Side-chain swaps in a minibinder against an archaeal MarR family regulator

The starting design is a 70-residue minibinder that lays two helices, joined by a loop, against a MarR family transcriptional regulator from Archaea. All structures and binding changes here are computed from modelled interfaces, not measured.

Target sequence: MVELIREEFEILWNIEEGNGIPEGLFALLDYSLEDIKNTFVLLHKHGLIELETSGEFWSAKTTEKAKELYSQYDQWIP

Starting binder sequence: SREELREARRELRELRQEANQEIERLRESGEYTEENIQRVKERNIDKFAELKEKVRELKERVREEEAAAQ

This is the structural model for those sequences.
Amino acid sequence: MVELIREEFEILWNIEEGNGIPEGLFALLDYSLEDIKNTFVLLHKHGLIELETSGEFWSAKTTEKAKELYSQYDQWIP
Amino acid sequence: SREELREARRELRELRQEANQEIERLRESGEYTEENIQRVKERNIDKFAELKEKVRELKERVREEEAAAQ
């Protein structure tokens, strides 16, 4: 079972809600772009997002595995 | 209060989408610079934080109202 800290879950949830671009999250959250990108890589390694990096810009979507996780973190879902 | 919570959540989702679209427009226009991305952040980060707090407060209020009704 994957365990996330609040910041990691917050990023995952924003991807779930349709903001799967690191710079888009940077524009909304008080995290550095570097930290957001590192979190994208971490979430991808856990199988929680599909991460596309082949073009100039990154894009992500959540996976079915991520959806199994949301009930554990309901207190952090706005 | 549940309707207020639904509306606040919709506003939050809309702001996420708008910020993402602003970034996409910078990519398309060739104006994708650190300075322009920071300007998008300056326009949106306080509103997003405000909406998150509003949602948190409404969740608590709804919880209280539903507990009182039992």

On the binder's first helix, R16 hydrogen bonds to target N14 and forms a salt bridge with target E17. Binder I23, E24 and R27, with Y32 in the loop, cover a patch made of target I21, E23 and F57. The second helix sets I37, V40, K41, I45 and F48 along the target's stretch from F26 to D30, where a helix runs into a loop. Farther along, binder K52 pairs with target E10, and binder L12, V55 and K59 gather around target I77 and P78. This design is the initial running best, and every swap is in the binder.

Variant 1 is L12E/R16L/I45Y. L12 rests on target P78, R16 bonds to target N14 and E17, and I45 lies against target L28, L29 and D30. The predicted effect is strongly negative. No reliable bound arrangement emerges. Putting a charge beside proline and removing the arginine's polar bonds are both plausible costs, but the swaps cannot be separated.

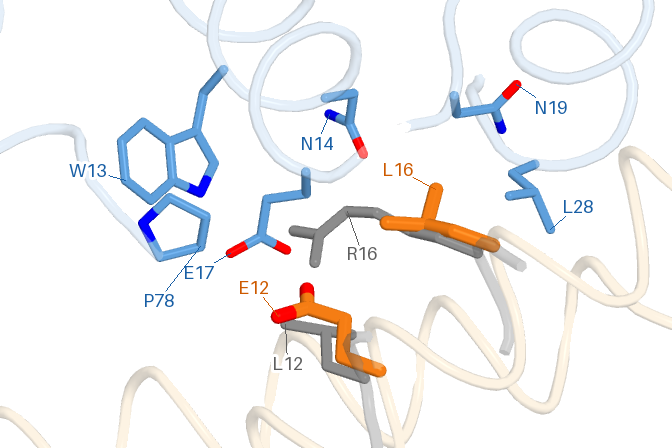
R16L and L12E near target N14, E17, L28 and P78, with old side chains in gray, new ones in orange and target residues in blue. Here and below, any dashes link polar atoms that lie close in one sampled model; the discussion ignores those that don't recur across predictions.

Variant 2, R16H/R27I, replaces first-helix arginines that form salt bridges with target E17 and E23, respectively. It is a far poorer predicted binder. H16 still touches target N14, E17 and L28, and I27 touches target F57, but both salt bridges and the hydrogen bond to N14 are gone. Losing positive charge against this acidic surface may be the cause.

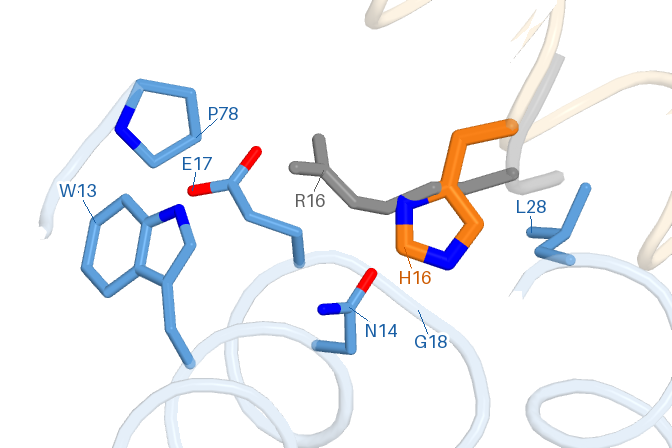
R16H with target W13, N14, E17 and L28.

Variant 3 is R9Q/I23T, also on the first helix. R9 only grazes target P78, while I23 sits against target E23. The pair is predicted to be very harmful. The binder's placement becomes uncertain. A smaller, polar threonine may fill the space at position 23 poorly, though R9Q could contribute.

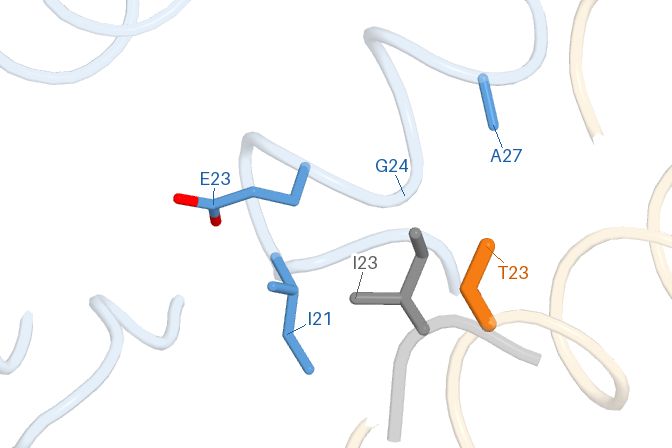
I23T with target I21, E23, G24 and A27.

Variant 4, I23P/K41M, changes both helices. I23 contacts target E23, and K41 lies over target F26 and A27 while hydrogen bonding to the backbone of F26 and L29. The modelled interface deteriorates sharply, leaving no dependable contacts to inspect. Proline tends to disrupt a helix and methionine cannot donate lysine's hydrogen bonds, so either could be responsible.

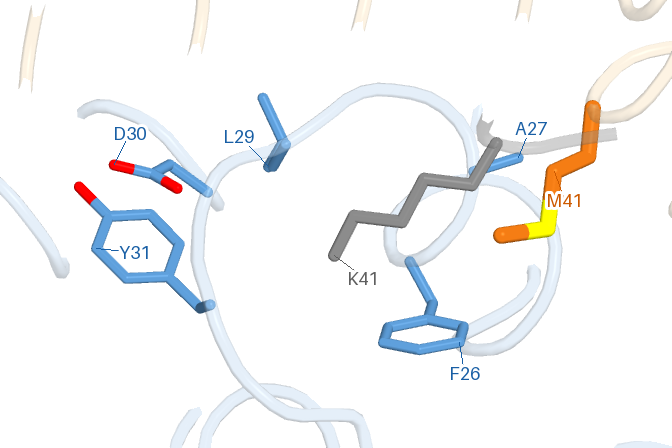
K41M beside target F26, A27, L29 and D30.

Variant 5 is K41W alone, replacing the lysine that bonds to the target backbone at F26 and L29. It is predicted to be very harmful, and the complex cannot be modelled with confidence. Backbone carbonyls at the end of a helix welcome a positively charged donor, a role that a bulky, neutral ring probably cannot fill.

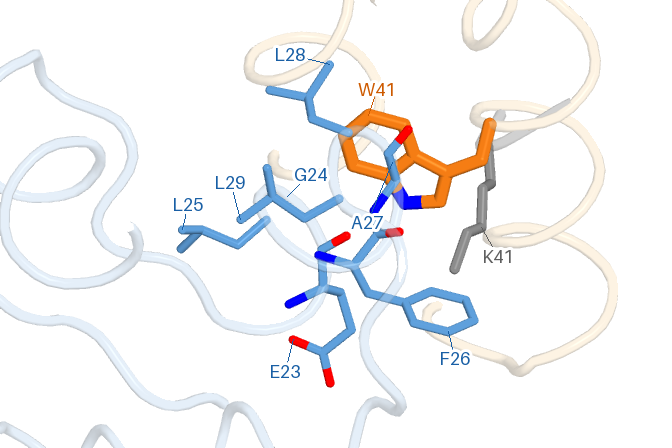
K41W, with the variant laid onto the earlier design's pose, near target F26, A27, L28 and L29.

Variant 6 is R16K/Y32L/I45L. R16 engages target N14, E17 and L28, Y32 hydrogen bonds to target E23 and touches F57, and I45 spans target L28 to D30. The predicted effect is large and negative. K16 keeps the hydrogen bond and salt bridge but loses the packing, L32 reaches only target F57, and L45 has no stable partner. Thinner packing across several sites seems the likely cost.

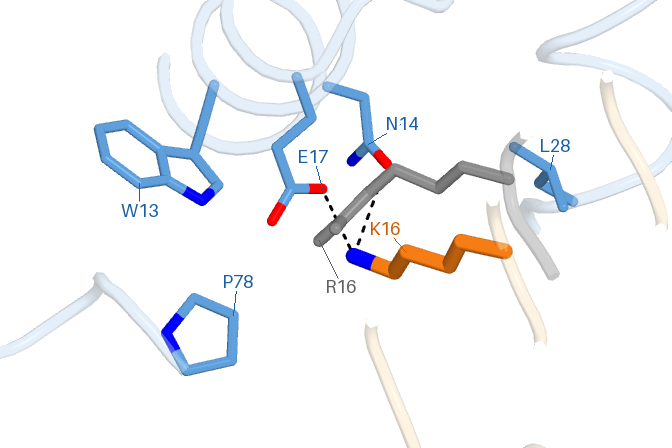
R16K among target W13, N14, E17 and L28.

Variant 7, R16Y/I23F/K41R, alters the arginine paired with target E17, the isoleucine on target E23 and the lysine bonded to target F26 and L29. It is a much poorer predicted binder. With no trustworthy placement on the target, the contacts cannot say which swap is responsible.

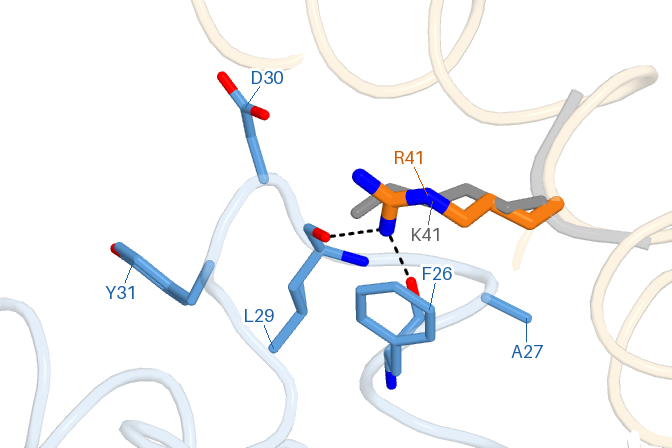
K41R near target F26, A27, L29 and D30.

Variant 8 is R13Q/K41M/F48L. R13 brushes target E17, K41 bonds to the target backbone, and F48 covers target L28 and L29. The modelled interface deteriorates severely, and no convincing complex remains. Methionine again removes the donor at position 41, a reasonable suspect, though the other swaps may add to the loss.

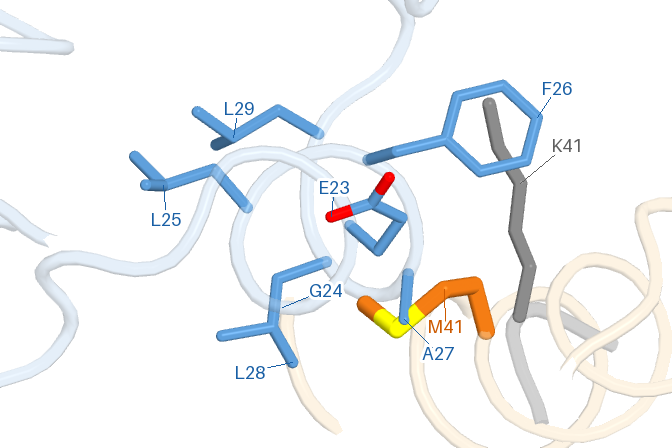
K41M, with the variant superimposed on the earlier design's pose, beside target F26, A27, L28 and L29.

Variant 9 is I23F by itself, enlarging the first-helix residue that meets target E23. The predicted effect is strongly negative. The ring touches target I21, E23, G24 and F57, but binder E24 and R27 lose target I21, and R27 loses its salt bridge to target E23. Phenylalanine may crowd this patch, gaining contacts at its neighbours' expense.

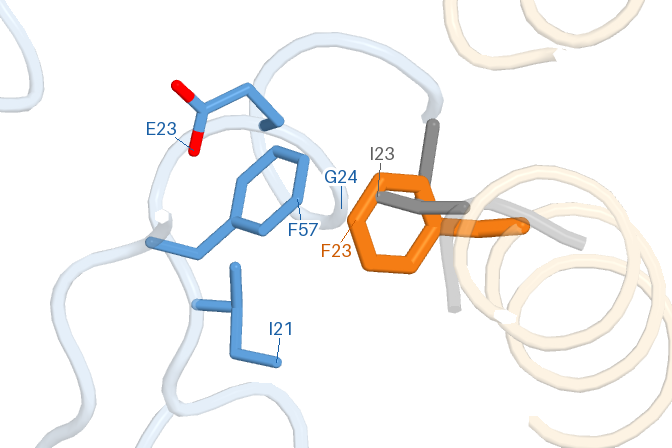
I23F with target I21, E23, G24 and F57.

Variant 10 is K41R by itself, at the lysine that covers target F26 and A27 and bonds to the backbone of F26 and L29. It is predicted to be helpful and becomes the running best. R41 keeps those contacts and adds a salt bridge to target D30, probably because its longer, branched head can reach backbone and carboxylate together. Elsewhere, binder R9 gains a hydrogen bond to the target P78 backbone, and binder R27 loses its salt bridge. The loss in variant 7 therefore likely came from the accompanying swaps.

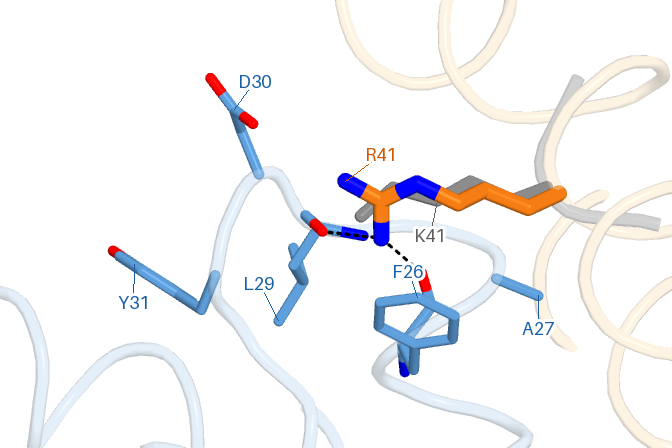
K41R with target F26, A27, L29, D30 and Y31.

Variant 11 adds S29T/Y32F. S29, late in the first helix, has no lasting target contact, while Y32 hydrogen bonds to target E23 and lies against E23 and F57. The modelled interface improves, and both swaps join K41R in the running best. F32 keeps the packing without the hydrogen bond, and T29 stays off the target. Binder I23, R27 and V40 pick up target G24, I21 and A27, respectively. The ring appears to matter more than its hydroxyl, although neither swap can be credited alone.

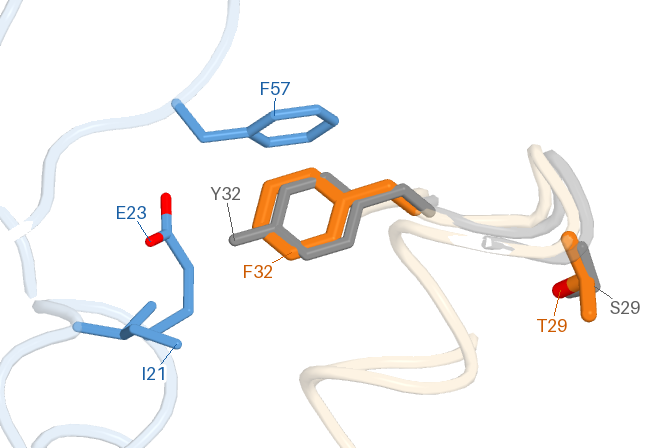
Y32F and S29T with target I21, E23 and F57.

Variant 12 is A19V/R27V, on the first helix. A19 touches target L28, and R27 now lies on target I21 and F57 and hydrogen bonds to the backbone of target W58. The pair is predicted to be harmless but brings no gain, so it is not kept. V19 still meets target L28, and V27 retains only target F57. The arginine seems dispensable, unless V19 offsets its loss.

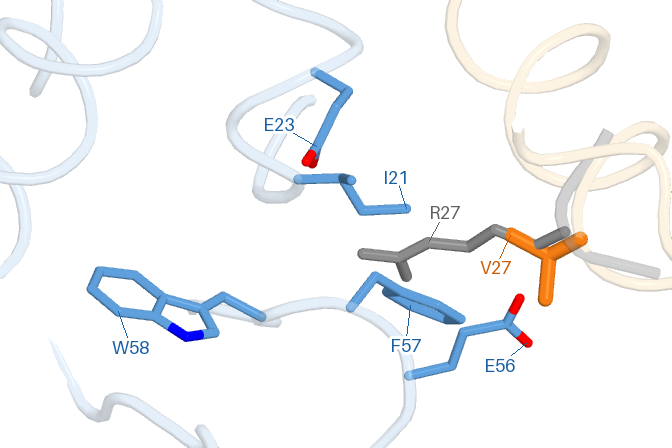
R27V near target I21, E23, F57 and W58.

Variant 13, F48H, changes the second-helix ring that covers target L28 and L29. It is a poorer predicted binder, and the running best stands. H48 stays on L28 and hydrogen bonds to its backbone but no longer reaches L29. In this setting, the new bond may not repay the lost hydrophobic cover.

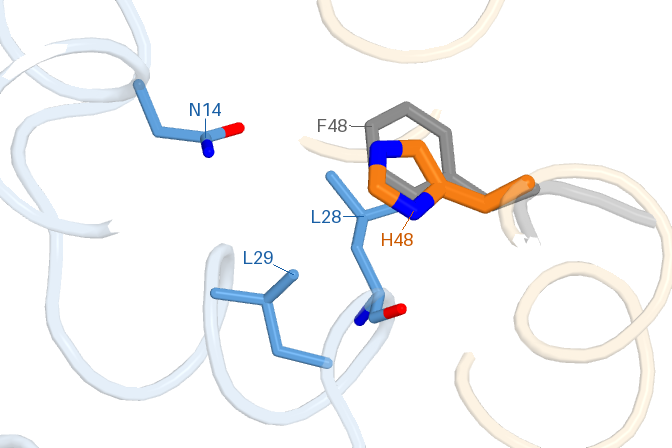
F48H beside target N14, L28 and L29.

Variant 14 combines these as A19V/R27V/F48H. In the running best, A19 and F48 share target L28, F48 also meets target L29, and R27 reaches target I21, F57 and W58. The predicted effect is positive, and all three swaps enter the running best. V27 and H48 make the same contacts as in variants 12 and 13, but V19 now touches target G24 as well as L28. Binder R13, L15 and R16 gain packing on target E17, L28 and N14, respectively. Perhaps valine and the smaller ring together let the first helix settle around target L28. A neutral change and a harmful one do not simply add.

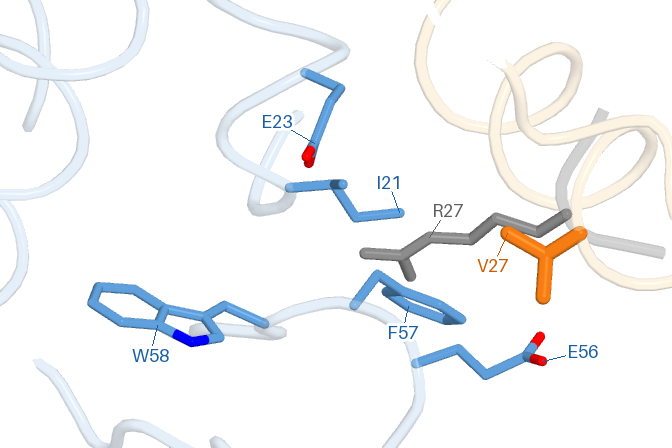
R27V with target I21, E23, F57 and W58.

Variant 15 is R13E/Q17K. Both first-helix residues face target E17, with R13 resting against it and binder Q17 hydrogen bonding to its backbone. The modelled interface deteriorates greatly. Neither new residue holds a target contact, and binder L15, R16 and V19 lose the packing they had just gained. Repulsion between the new glutamate and target E17 is a plausible cause, as is the missing backbone bond.

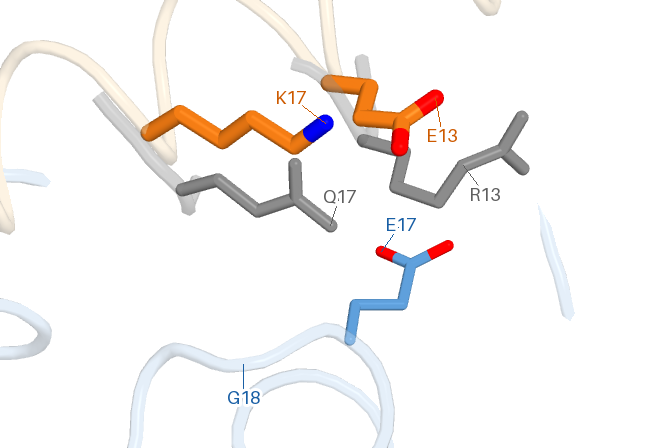
R13E and Q17K beside target E17 and G18.

Variant 16 is E24R/I37T. E24 on the first helix touches target I21, and I37 on the second touches target E23 and F26. The predicted effect is neutral, and the running best is unchanged. R24 keeps target I21, reaches F57 and hydrogen bonds to S59, while T37 keeps isoleucine's partners. Binder N20 loses a hydrogen bond to the target G20 backbone, so gains and losses may cancel.

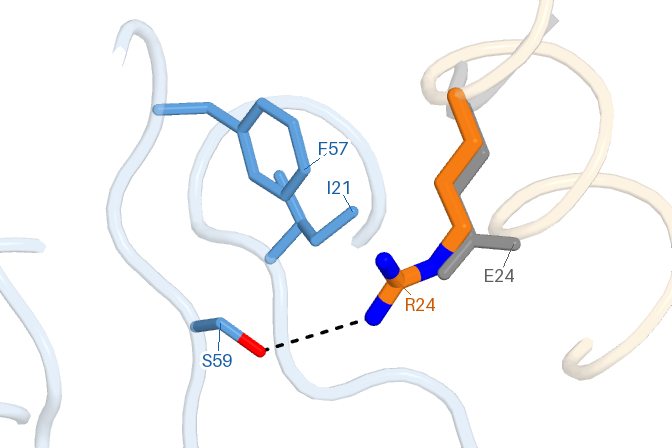
E24R with target I21, F57 and S59.

Variant 17, R41E, reverses the charge of the residue that bonds to the backbone of target F26 and L29 and pairs with target D30. It is predicted to be very harmful. E41 touches only target A27, and nearby binder I37 loses target F26. Glutamate cannot donate to the carbonyls and probably repels D30, consistent with a need for a positive donor here.

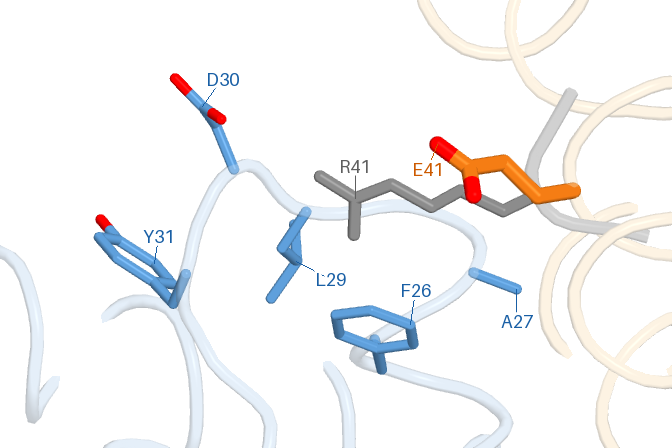
R41E near target F26, A27, L29 and D30.

Variant 18 is R56A, at a second-helix residue with no persistent target contact. It is predicted to be harmless, with no gain, and is not carried forward. A56 is also clear of the target, which likely explains the indifference, although binder L15 loses its touch on target L28.

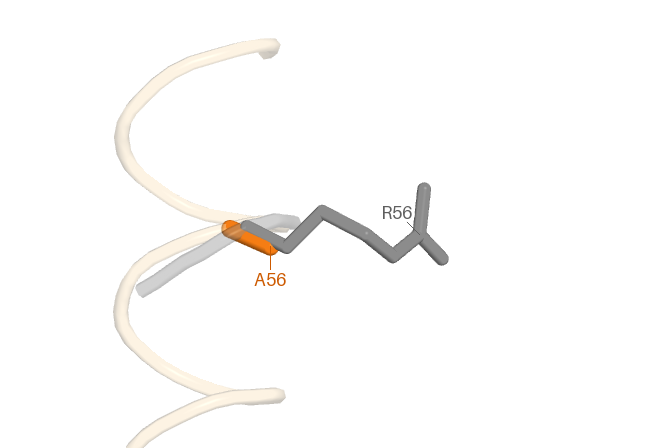
R56A, with no target residue close enough to be drawn.

Variant 19 is E11Q, at a first-helix residue that has no regular partner on the target. Predicted binding is essentially unchanged, and the running best stays. Q11 finds no partner either, suggesting that this charge matters little to the interface.

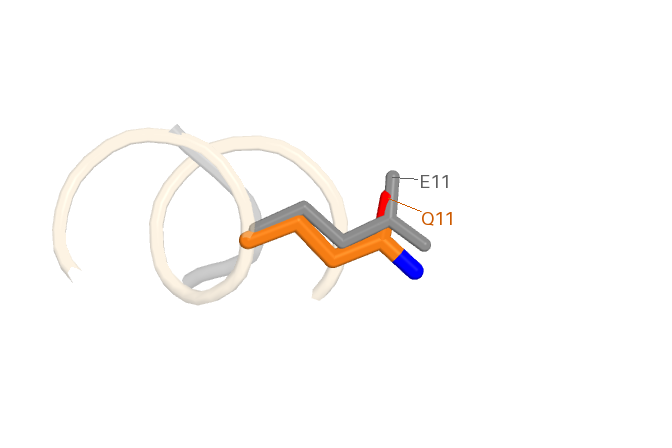
E11Q, with no target residue near enough to show.

The best design overall is variant 14, which carries A19V/R27V/S29T/Y32F/K41R/F48H. It is a far better predicted binder than the start, and its interface is modelled with confidence.

Final binder sequence: SREELREARRELRELRQEVNQEIERLVETGEFTEENIQRVRERNIDKHAELKEKVRELKERVREEEAAAQ

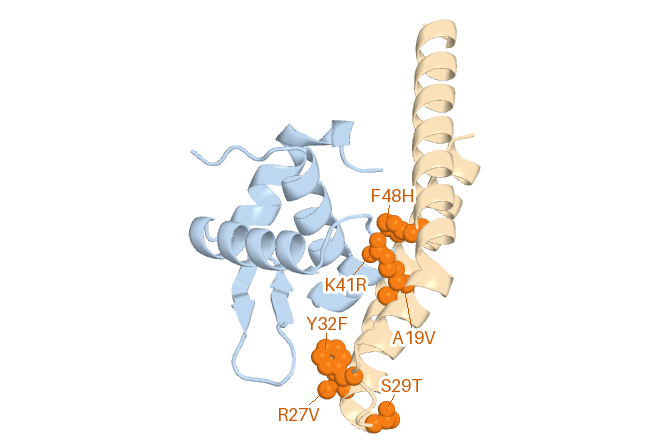
The whole final complex, with the target in pale blue, the binder in pale orange and the side chains that differ from the start as orange spheres.

Most clearly, the predictions favor a long, positive hydrogen bond donor at binder position 41, facing the backbone of target F26 and L29. Arginine does best of those tried and also reaches target D30. Around target N14 and E17, they favor keeping binder R13, R16 and Q17, although these were changed only in combinations. Binder N20 on the target's G18 to I21 loop, K52 on target E10, and R9, L12, V55 and K59 around target I77 and P78 extend the modelled interface, with their individual worth untested.

For packing, the predictions favor fit over bulk: isoleucine at binder position 23 and a ring at 32 against target I21, E23 and F57, with I37, V40 and I45 along target F26 to L29. Histidine at binder position 48 is favored together with valines at 19 and 27, and without them phenylalanine does better. Swaps at binder positions 11 and 56, and E24R/I37T, are tolerated. The choices to avoid are tryptophan or glutamate at 41 and phenylalanine at 23 and, on the weaker evidence of combined swaps, methionine at 41, proline or threonine at 23, replacing R16, or setting an acidic side chain opposite target E17.